# Designing a minibinder for a Nocardia DUF6585 family protein

The target is a DUF6585 family protein from Nocardia, possibly one domain of it.

Target sequence: MGTELRGLQEHEPVPPAIEELAAQHDLGRLREVFGPYQRWVFTRNNTARLYVYEDGLAFTGEHMPVAFAWRSTSVWNYRETINGSLSTDRWILVGPNRRAFSIGRGAHIHTPRLDGQRVTDIRRGAPFVFEGVWGPVMQEGITRAQLPDASAALQRGETLDFDKIAVSATELRVDSARLKWSELNTVSAAYGMLHFPNTAGKRMPTPTPDRVRNLGLVLTLIEALRKHHQAR

Starting binder: MRRRSMSGNDALLKAALRAVFRGLFEAEFSDLSDEEIRRELRELRSSSRRIRSPEIRVVIEIMIEMMEEELRRRRR

The two are predicted to dock like this:
């Protein structure tokens, strides 16, 4: 029986509980549905579904249905490759009341920090297929939804915290190290780490991407701020 | 005259995010070998026919473009 993705998204009605959550959280229209990996056939959670909407997602599993709206969600992604094969692609999602879930494959998850405090009691969701698709979709959705308010906060002089990275209108902070935007060259990634080359001669920390909250948003903000201060 | 047009804000936002997602995708794939990238490309191409949402297909297309460019870069 060829059971990969057949029919899971195409032939199943959306449960009323999920439709109610989507309406309650203003998630918009349903875009796609994902089921769990086939290797989960021996678990009671093989009926779990991830429902990806315009403005958030909802999912089922061995827990009550949950929803996360892009506008109020923090995410971290932990990826690990062993012997040339992807062994871990886990996403931690944290909502407004610090309600936390992890979804995707693999066992190891770092403890993220939200507003300087470790996120505890992370509940485990299903290893939904195609993390390489719905993961970037989450990052894009979060960036689109949160960028306007983030920009406004920076204009008000606030500092935005993204775990190992923080940004303000005047400077970038990586761990305890600081750079003015005019000193920063293009951020790059190598050897699984983020690099912050600069003209100030500073040896900046090189955090791994999994230590950065909402990486898509933070990279968007860094590039915008860097270009703004260097276009002068 | 066109009967229907895309929202200008949506199209502009997607274009702006495409440039930034290049950095994000490079961070995710910088450690992969050529063969690992080719395997991911095969899976993305196969799965794209199963994805119904046009917005999610744009993300997949951006990912494919970045992986193809990375393979070309490595051969120089």
């Amino acid at each position: 029986m060829g059971t990969e993705l057949r029919g899971l998204q195409e032939h199943e009605p959306v449960p009323p509980a999920i439709e109610e959550l989507a309406a309650q959280h203003d998630l918009g229209r349903l875009r796609e549905v994902f089921g769990p990996y086939q290797r989960w056939v021996f678990t009671r959670n093989n009926t779990a579904r991830l429902y990806v909407y315009e403005d958030g997602l909802a999912f089922t599993g061995e827990h009550m249905p949950v929803a996360f709206a892009w506008r109020s969600t923090s995410v971290w992604n932990y990826r690990e490759t062993i012997n040339g094969s992807l062994s871990t692609d886990r996403w931690i999602l944290v909502g407004p009341n610090r309600r936390a879930f992890s979804i995707g494959r693999g066992a190891h998850i770092h403890t993220p920090r939200l507003d300087g405090q470790r996120v505890t009691d992370i509940r485990r969701g299903a290893p939904f297929v195609f993390e390489g698709v719905w993961g970037p979709v989450m990052q894009e959705g979060i960036t689109r939804a949160q960028l306007p308010d983030a920009s406004a906060a920076l204009q008000r002089g606030e500092t935005l915290d993204f775990d190992k990275i923080a940004v303000s209108a005047t400077e970038l902070r990586v761990d305890s190290a600081r750079l003015k935007w005019s000193e920063l060259n293009t951020v790059s990634a190598a050897y699984g780490m983020l690099h912050f080359p600069n003209t100030a001669g500073k040896r900046m920390p090189t955090p791994t991407p999994d230590r950065v909250r909402n990486l898509g948003l933070v990279l968007t903000l860094i590039e915008a701020l860097r270009k703004h201060h260097q276009a002068r | 005259m066109r009967r229907r047009s895309m929202s200008g804000n949506d199209a502009l936002l997607k274009a702006a995010l495409r440039a930034v997602f290049r950095g994000l995708f490079e961070a995710e794939f910088s450690d992969l070998s050529d063969e690992e990238i080719r395997r991911e490309l095969r899976e993305l191409r196969s799965s794209s026919r199963r994805i119904r949402s046009p917005e999610i297909r744009v993300v997949i297309e951006i990912m494919i473009e970045m992986m193809e460019e990375e393979l070309r870069r490595r051969r120089r």

All structures and effects here come from comparing computed predictions, not from measurements.

## The helices and the loop before helix 3

Trial 1 changes the starting binder, our first template: leucine 17 to methionine, phenylalanine 21 to alanine and arginine 39 to tyrosine. Leu17 rests on target Glu140 and Thr143, Phe21 on Gln139 and Glu140, and Arg39 grazes Ser85. The variant ranks lower and cannot be placed reliably. Losing the aromatic ring may contribute.

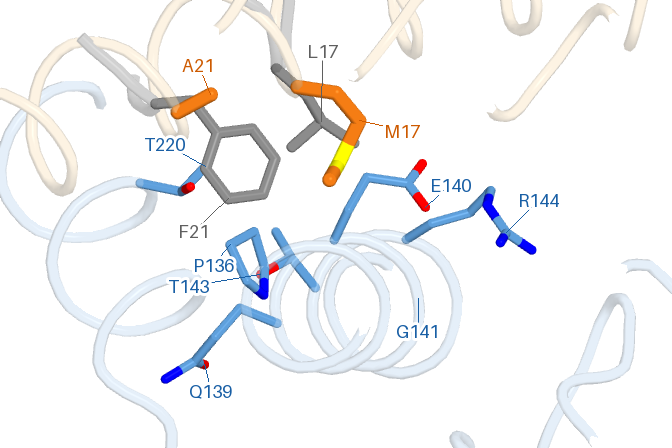
Leucine 17 to methionine and phenylalanine 21 to alanine, overlaid on the template's pose near target Gln139, Glu140 and Thr143, with old side chains gray, new ones orange and target residues blue. In every panel, a dashed line is a polar contact in that particular model; the text follows the consensus of the predictions, so the two can differ.

Trial 2 takes glutamate 28 to aspartate, serine 30 to leucine and methionine 63 to tyrosine. Glu28 salt-bridges target Arg79, Ser30 skims Ala189 through Gly192, and Met63 meets Gly132 and Pro136. Predicted affinity is lower. With no dependable pose, the cause stays open.

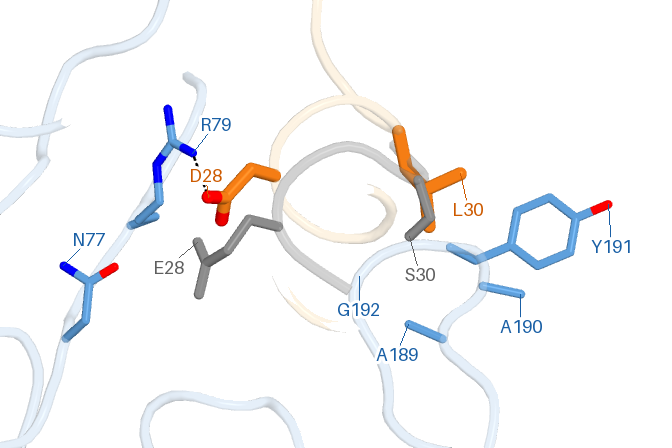
Serine 30 to leucine and glutamate 28 to aspartate, with target Arg79 and Ala189 through Gly192.

Trial 3 combines phenylalanine 25 to tyrosine, glutamate 40 to aspartate and glutamate 55 to threonine. Phe25 lies against target Pro136, Glu40 has no consistent partner, and Glu55 salt-bridges Arg31. The set is expected to hurt. Its pose is too uncertain to show why.

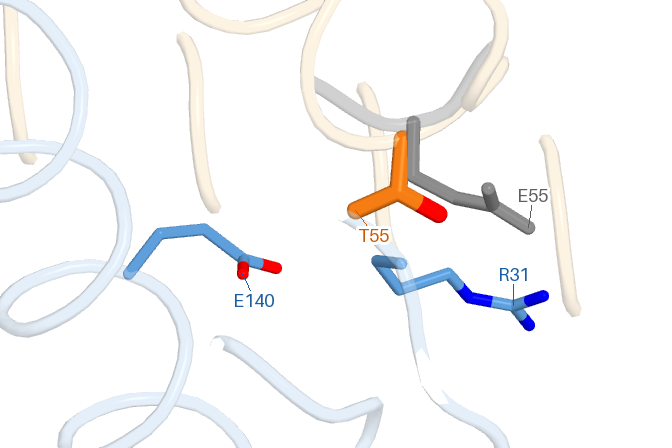
Glutamate 55 to threonine, overlaid on the template's pose beside target Arg31 and Glu140.

Trial 4 tries leucine 17 to phenylalanine, leucine 24 to valine and, again, glutamate 28 to aspartate. Leu17 and Glu28 sit as described, while Leu24 touches target Gln139, Leu215, Gly216 and Leu219. This ranks lower, without a trustworthy placement. The shorter valine might underfill that largely hydrophobic patch.

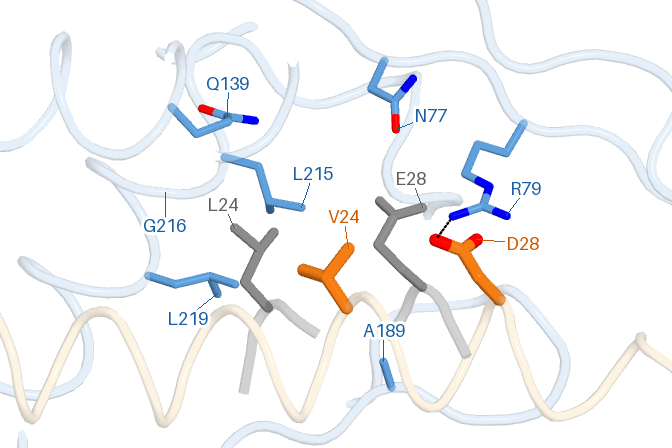
Leucine 24 to valine and glutamate 28 to aspartate, with target Arg79, Gln139, Leu215 and Leu219.

Trial 5 pairs isoleucine 51 to valine with glutamate 55 to glutamine. Ile51 leans on target Glu32 and Phe34, near Glu55's bridge to Arg31. Predicted affinity is lower. A methyl group and a charge are lost, but the unresolved pose implicates neither specifically.

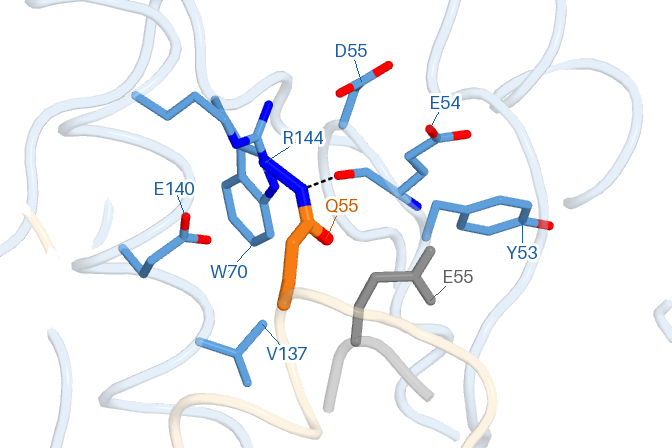
Glutamate 55 to glutamine, with target Val137, Glu140 and Arg144.

Trial 6 brings phenylalanine 25 to methionine, glutamate 36 to threonine and isoleucine 56 to leucine. Phe25 contacts target Pro136, Glu36 brushes Gly84 and Ser85, and Ile56 meets Glu32. The ranking is about level, and the pose is again unreliable. The starting binder remains the template.

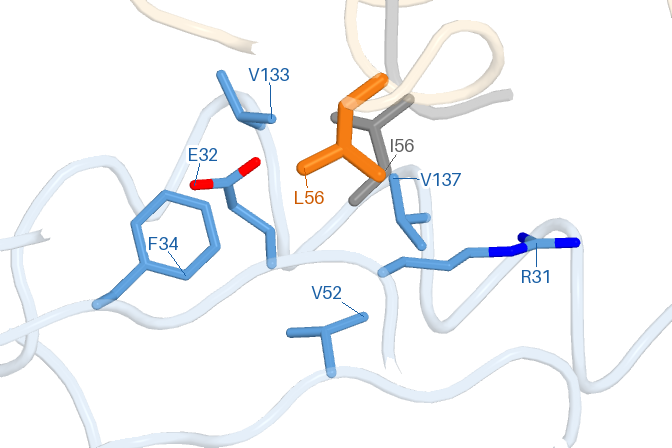
Isoleucine 56 to leucine, with target Glu32, Phe34, Val133 and Val137.

## Around target Phe130, Arg31 and Arg79

Trial 7 makes three replacements: glutamate 40 to glutamine, serine 47 to phenylalanine and glutamate 55 to threonine. Glu40 lacks a regular partner, Ser47 touches target Phe130, and Glu55 bridges to Arg31. Together they are expected to help, and become the template. Phe47 reaches both target Phe34 and Phe130, while Gln40 grazes Leu86 and Thr55 only brushes Arg31. Aromatic packing plausibly outweighs the lost salt bridge, though no replacement is isolated.

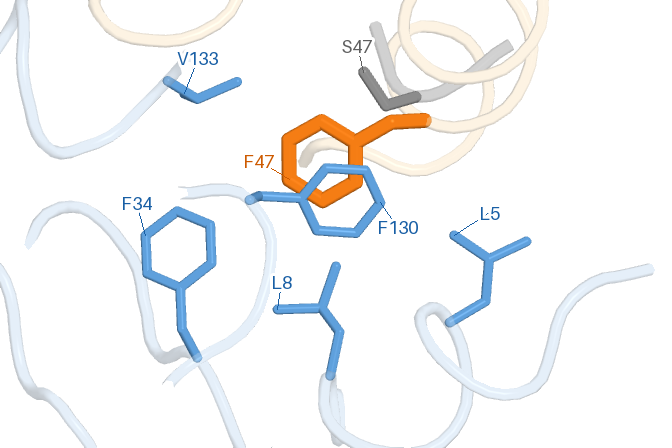
Serine 47 to phenylalanine, with target Leu8, Phe34, Phe130 and Val133.

Trial 8 changes serine 30 to alanine, phenylalanine 47 to serine and arginine 50 to methionine. In this template Ser30 touches target Ala190 and hydrogen-bonds to Gly192's backbone, Phe47 contacts both phenylalanines, and Arg50 rests on Leu5. The variant ranks lower. Ala30 loses the hydrogen bond, Ser47 keeps only Phe130, and Met50 skims Leu8. This supports a role for the ring, although the other losses could matter too.

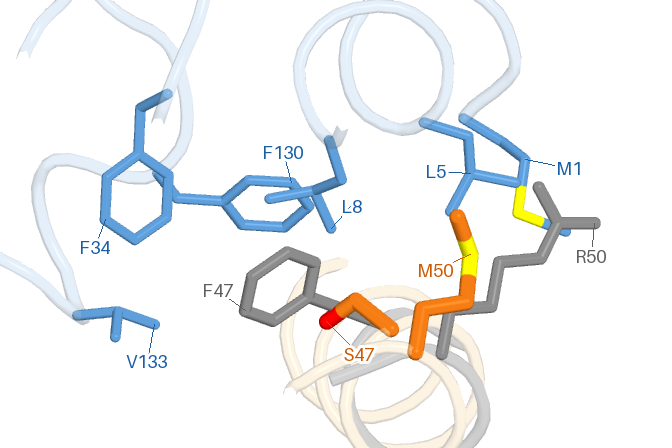
Phenylalanine 47 to serine and arginine 50 to methionine, with target Leu5, Leu8, Phe34 and Phe130.

Trial 9 introduces alanine 16 to leucine, glutamate 28 to alanine and serine 53 to aspartate. Ala16 makes no lasting contact, Glu28 now merely lies against target Arg79, and Ser53 touches Arg31. Predicted affinity is higher, so all three carry forward. Asp53 salt-bridges Arg31, Ala28 hydrogen-bonds to Arg79 through its backbone, and Leu16 stays uninvolved. Giving Arg31 an acidic partner again may explain the gain.

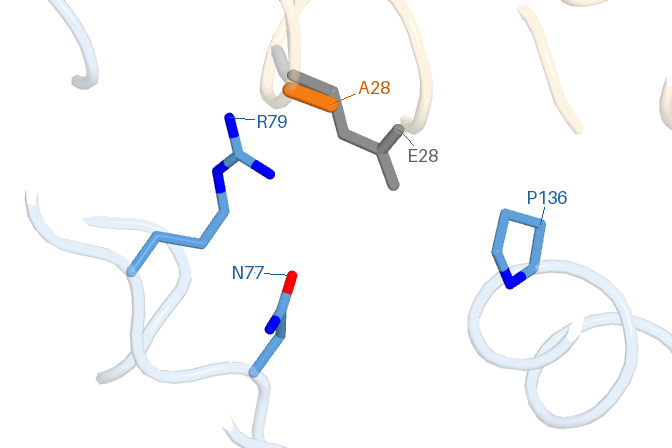
Glutamate 28 to alanine, with target Asn77, Arg79 and Pro136.

## The loop after helix 1 and its neighbors

Trial 10 takes aspartate 31 to glycine, serine 33 to aspartate and glutamine 40 to glutamate. Asp31 sits against target Thr81 and Gly192, Ser33 hydrogen-bonds to Gly84, and Gln40 grazes Leu86. This is expected to hurt. Gly31 makes only faint contact, and Glu40 brushes target Arg105. Asp33 keeps the backbone pairing with Gly84 but loses serine's side-chain hydrogen bond, probably because a carboxylate cannot donate one.

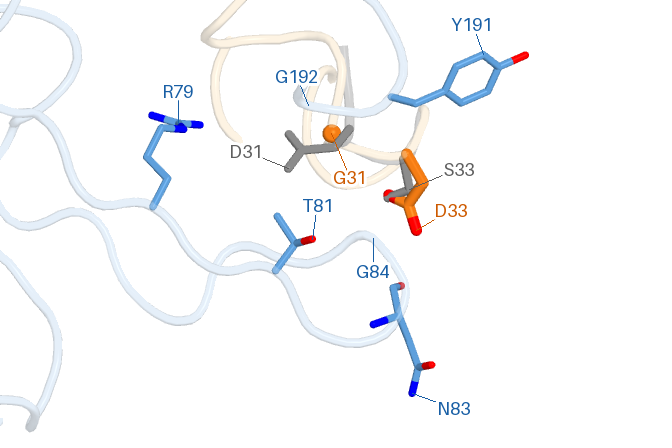
Aspartate 31 to glycine and serine 33 to aspartate, with target Thr81, Gly84 and Gly192.

Trial 11 couples glutamate 26 to valine with glutamate 36 to aspartate. Glu26 skims target Val187 through Ala189, and Glu36 rests on Ser85. It ranks lower. Val26 just reaches Ala189, Asp36 only grazes Gly84 through Leu86, and binder Ser30 leaves Ala190. The shorter side chains may loosen this edge.

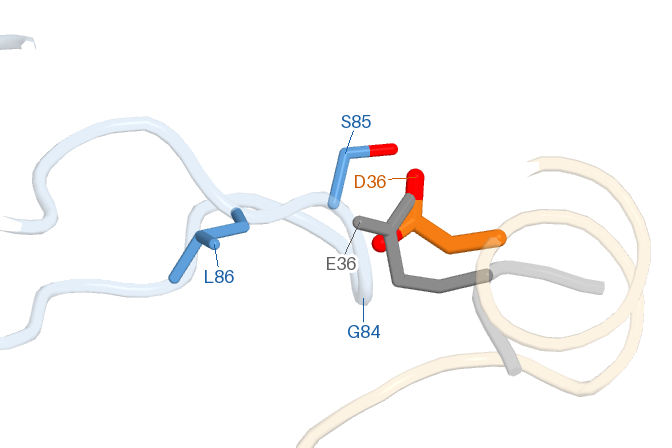
Glutamate 36 to aspartate, with target Gly84, Ser85 and Leu86.

Trial 12 tests glycine 23 to phenylalanine, arginine 39 to glutamate and methionine 63 to histidine. Gly23 hardly reaches target Leu219, Arg39 sits near the likewise positive Arg105, and Met63 touches Gly132. Predicted affinity is essentially unchanged, and the template stays. Phe23 covers target Val187 through Ala189, Leu194 and Leu219, the like-charge pairing disappears, and His63 hydrogen-bonds to Gly132's backbone. Binder Ser30 loses Ala190, but the contacts don't really explain the flat result.

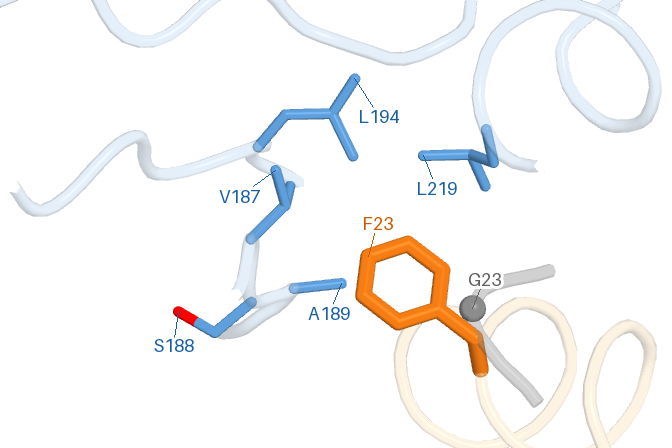
Glycine 23 to phenylalanine, with target Val187, Ala189, Leu194 and Leu219.

Trial 13 changes phenylalanine 21 to asparagine, aspartate 31 to glutamate and glutamate 43 to isoleucine. Phe21 lies on target Pro136 and Glu140, Asp31 on Thr81 and Gly192, and Glu43 on Leu5. The combination is expected to hurt. Glu31 gains a hydrogen bond to Thr81 and Ile43 reaches Phe130, but Asn21 only brushes Pro136 and binder Leu24 leaves Leu219. As in trial 1, removing the ring is a reasonable suspect.

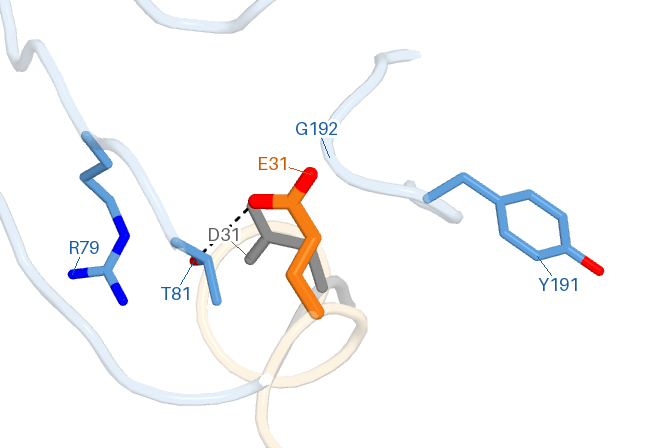
Aspartate 31 to glutamate, with target Arg79, Thr81, Tyr191 and Gly192.

## Around target Leu194, Val137 and Gly192

Trial 14 pairs valine 20 to alanine with alanine 27 to leucine. Val20 grazes target Thr220, and Ala27 lightly touches Ala189, Leu194 and Pro209. Predicted affinity is higher, and both enter the template. Ala20's contact stays faint, whereas Leu27 nestles against all three of its partners plus Gly192 and Met193. Binder Asp31 also gains a salt bridge to Arg79. Filling a hydrophobic hollow is the likeliest explanation.

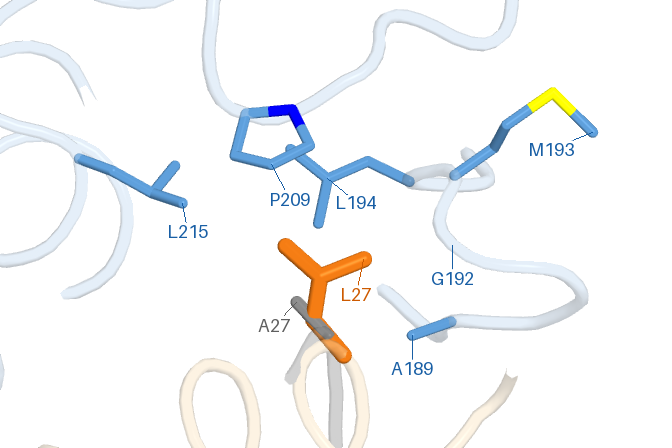
Alanine 27 to leucine, with target Ala189, Met193, Leu194 and Pro209.

Trial 15 combines glutamate 43 to serine, serine 46 to glutamate and valine 59 to leucine. Glu43 now skims target Phe130, Ser46 has no stable contact, and Val59 meets Val137. It ranks higher and becomes the template. Ser43 and Glu46 only brush Phe130 and Leu5, respectively, and Leu59 stays on Val137. Binder Ile56 gains Val137 and Phe21 gains Thr143, while Leu24 loses Gly216 and Leu219. Helix 3 may seat better, but the contacts are inconclusive.

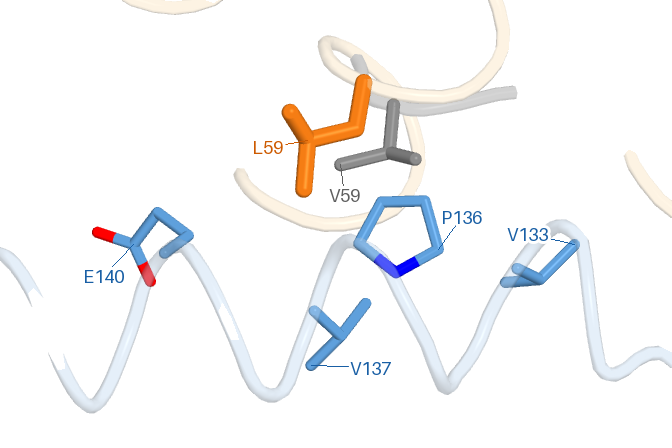
Valine 59 to leucine, with target Val133, Pro136, Val137 and Glu140.

Trial 16 tries aspartate 31 to glycine, serine 48 to alanine and threonine 55 to serine. Asp31 bridges to target Arg79 and touches Thr81, Tyr191 and Gly192. Ser48 has no regular partner, and Thr55 grazes Arg31 and Glu140. The ranking holds about even, so the template stays. Gly31 loses the bridge, while positions 48 and 55 remain peripheral. New backbone hydrogen bonds from binder Leu27 and Ser30 to target Arg79 may compensate, which suggests Asp31 alone doesn't explain trial 10.

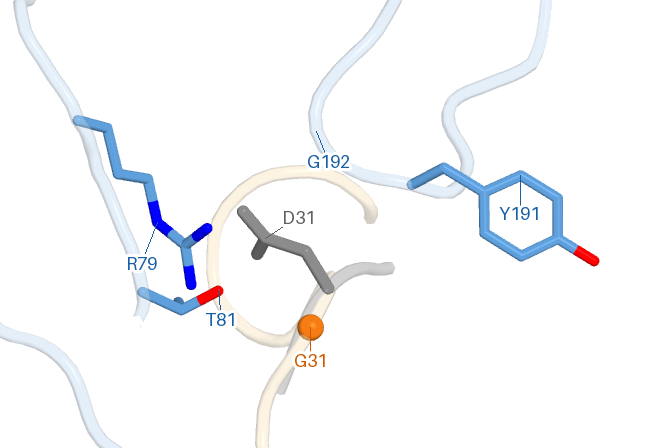
Aspartate 31 to glycine, with target Arg79, Thr81, Tyr191 and Gly192.

## What the target wants

The best design carries the replacements from trials 7, 9, 14 and 15. It ranks far higher than the start, with a confidently predicted interface.

Final binder: MRRRSMSGNDALLKALLRAAFRGLFELAFSDLSDEEIRRQLRSLREFSRRIRDPTIRVLIEIMIEMMEEELRRRRR

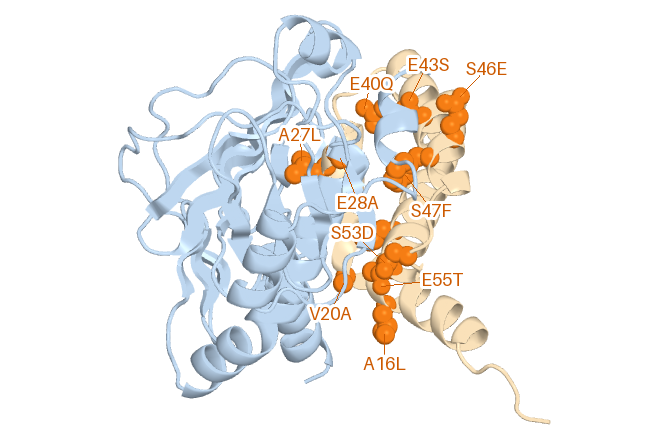
The final complex, with the target pale blue, the binder pale orange and side chains differing from the start as orange spheres.

Since replacements always come in groups, single-position advice is inference. The predictions favor an aromatic at binder position 47, among target Leu8, Phe34, Phe130 and Val133, and a leucine at 27, against Leu194 and Pro209. They also favor keeping binder Phe21 and Leu24 beside target Gln139, with aliphatic side chains at 56, 59 and 60 covering Val133 and Val137.

Among polar contacts, they favor an acid at binder position 53 for target Arg31, and serines at 30 and 33 to hydrogen-bond with the backbones of Gly192 and Gly84. The original glutamates at 28 and 55 appear dispensable, and Asp31 replaceable.

The predictions argue against shrinking binder positions 21, 24 or 47, or giving up those serine hydroxyls. Extra contact alone, as with binder Phe23, does not guarantee higher predicted affinity.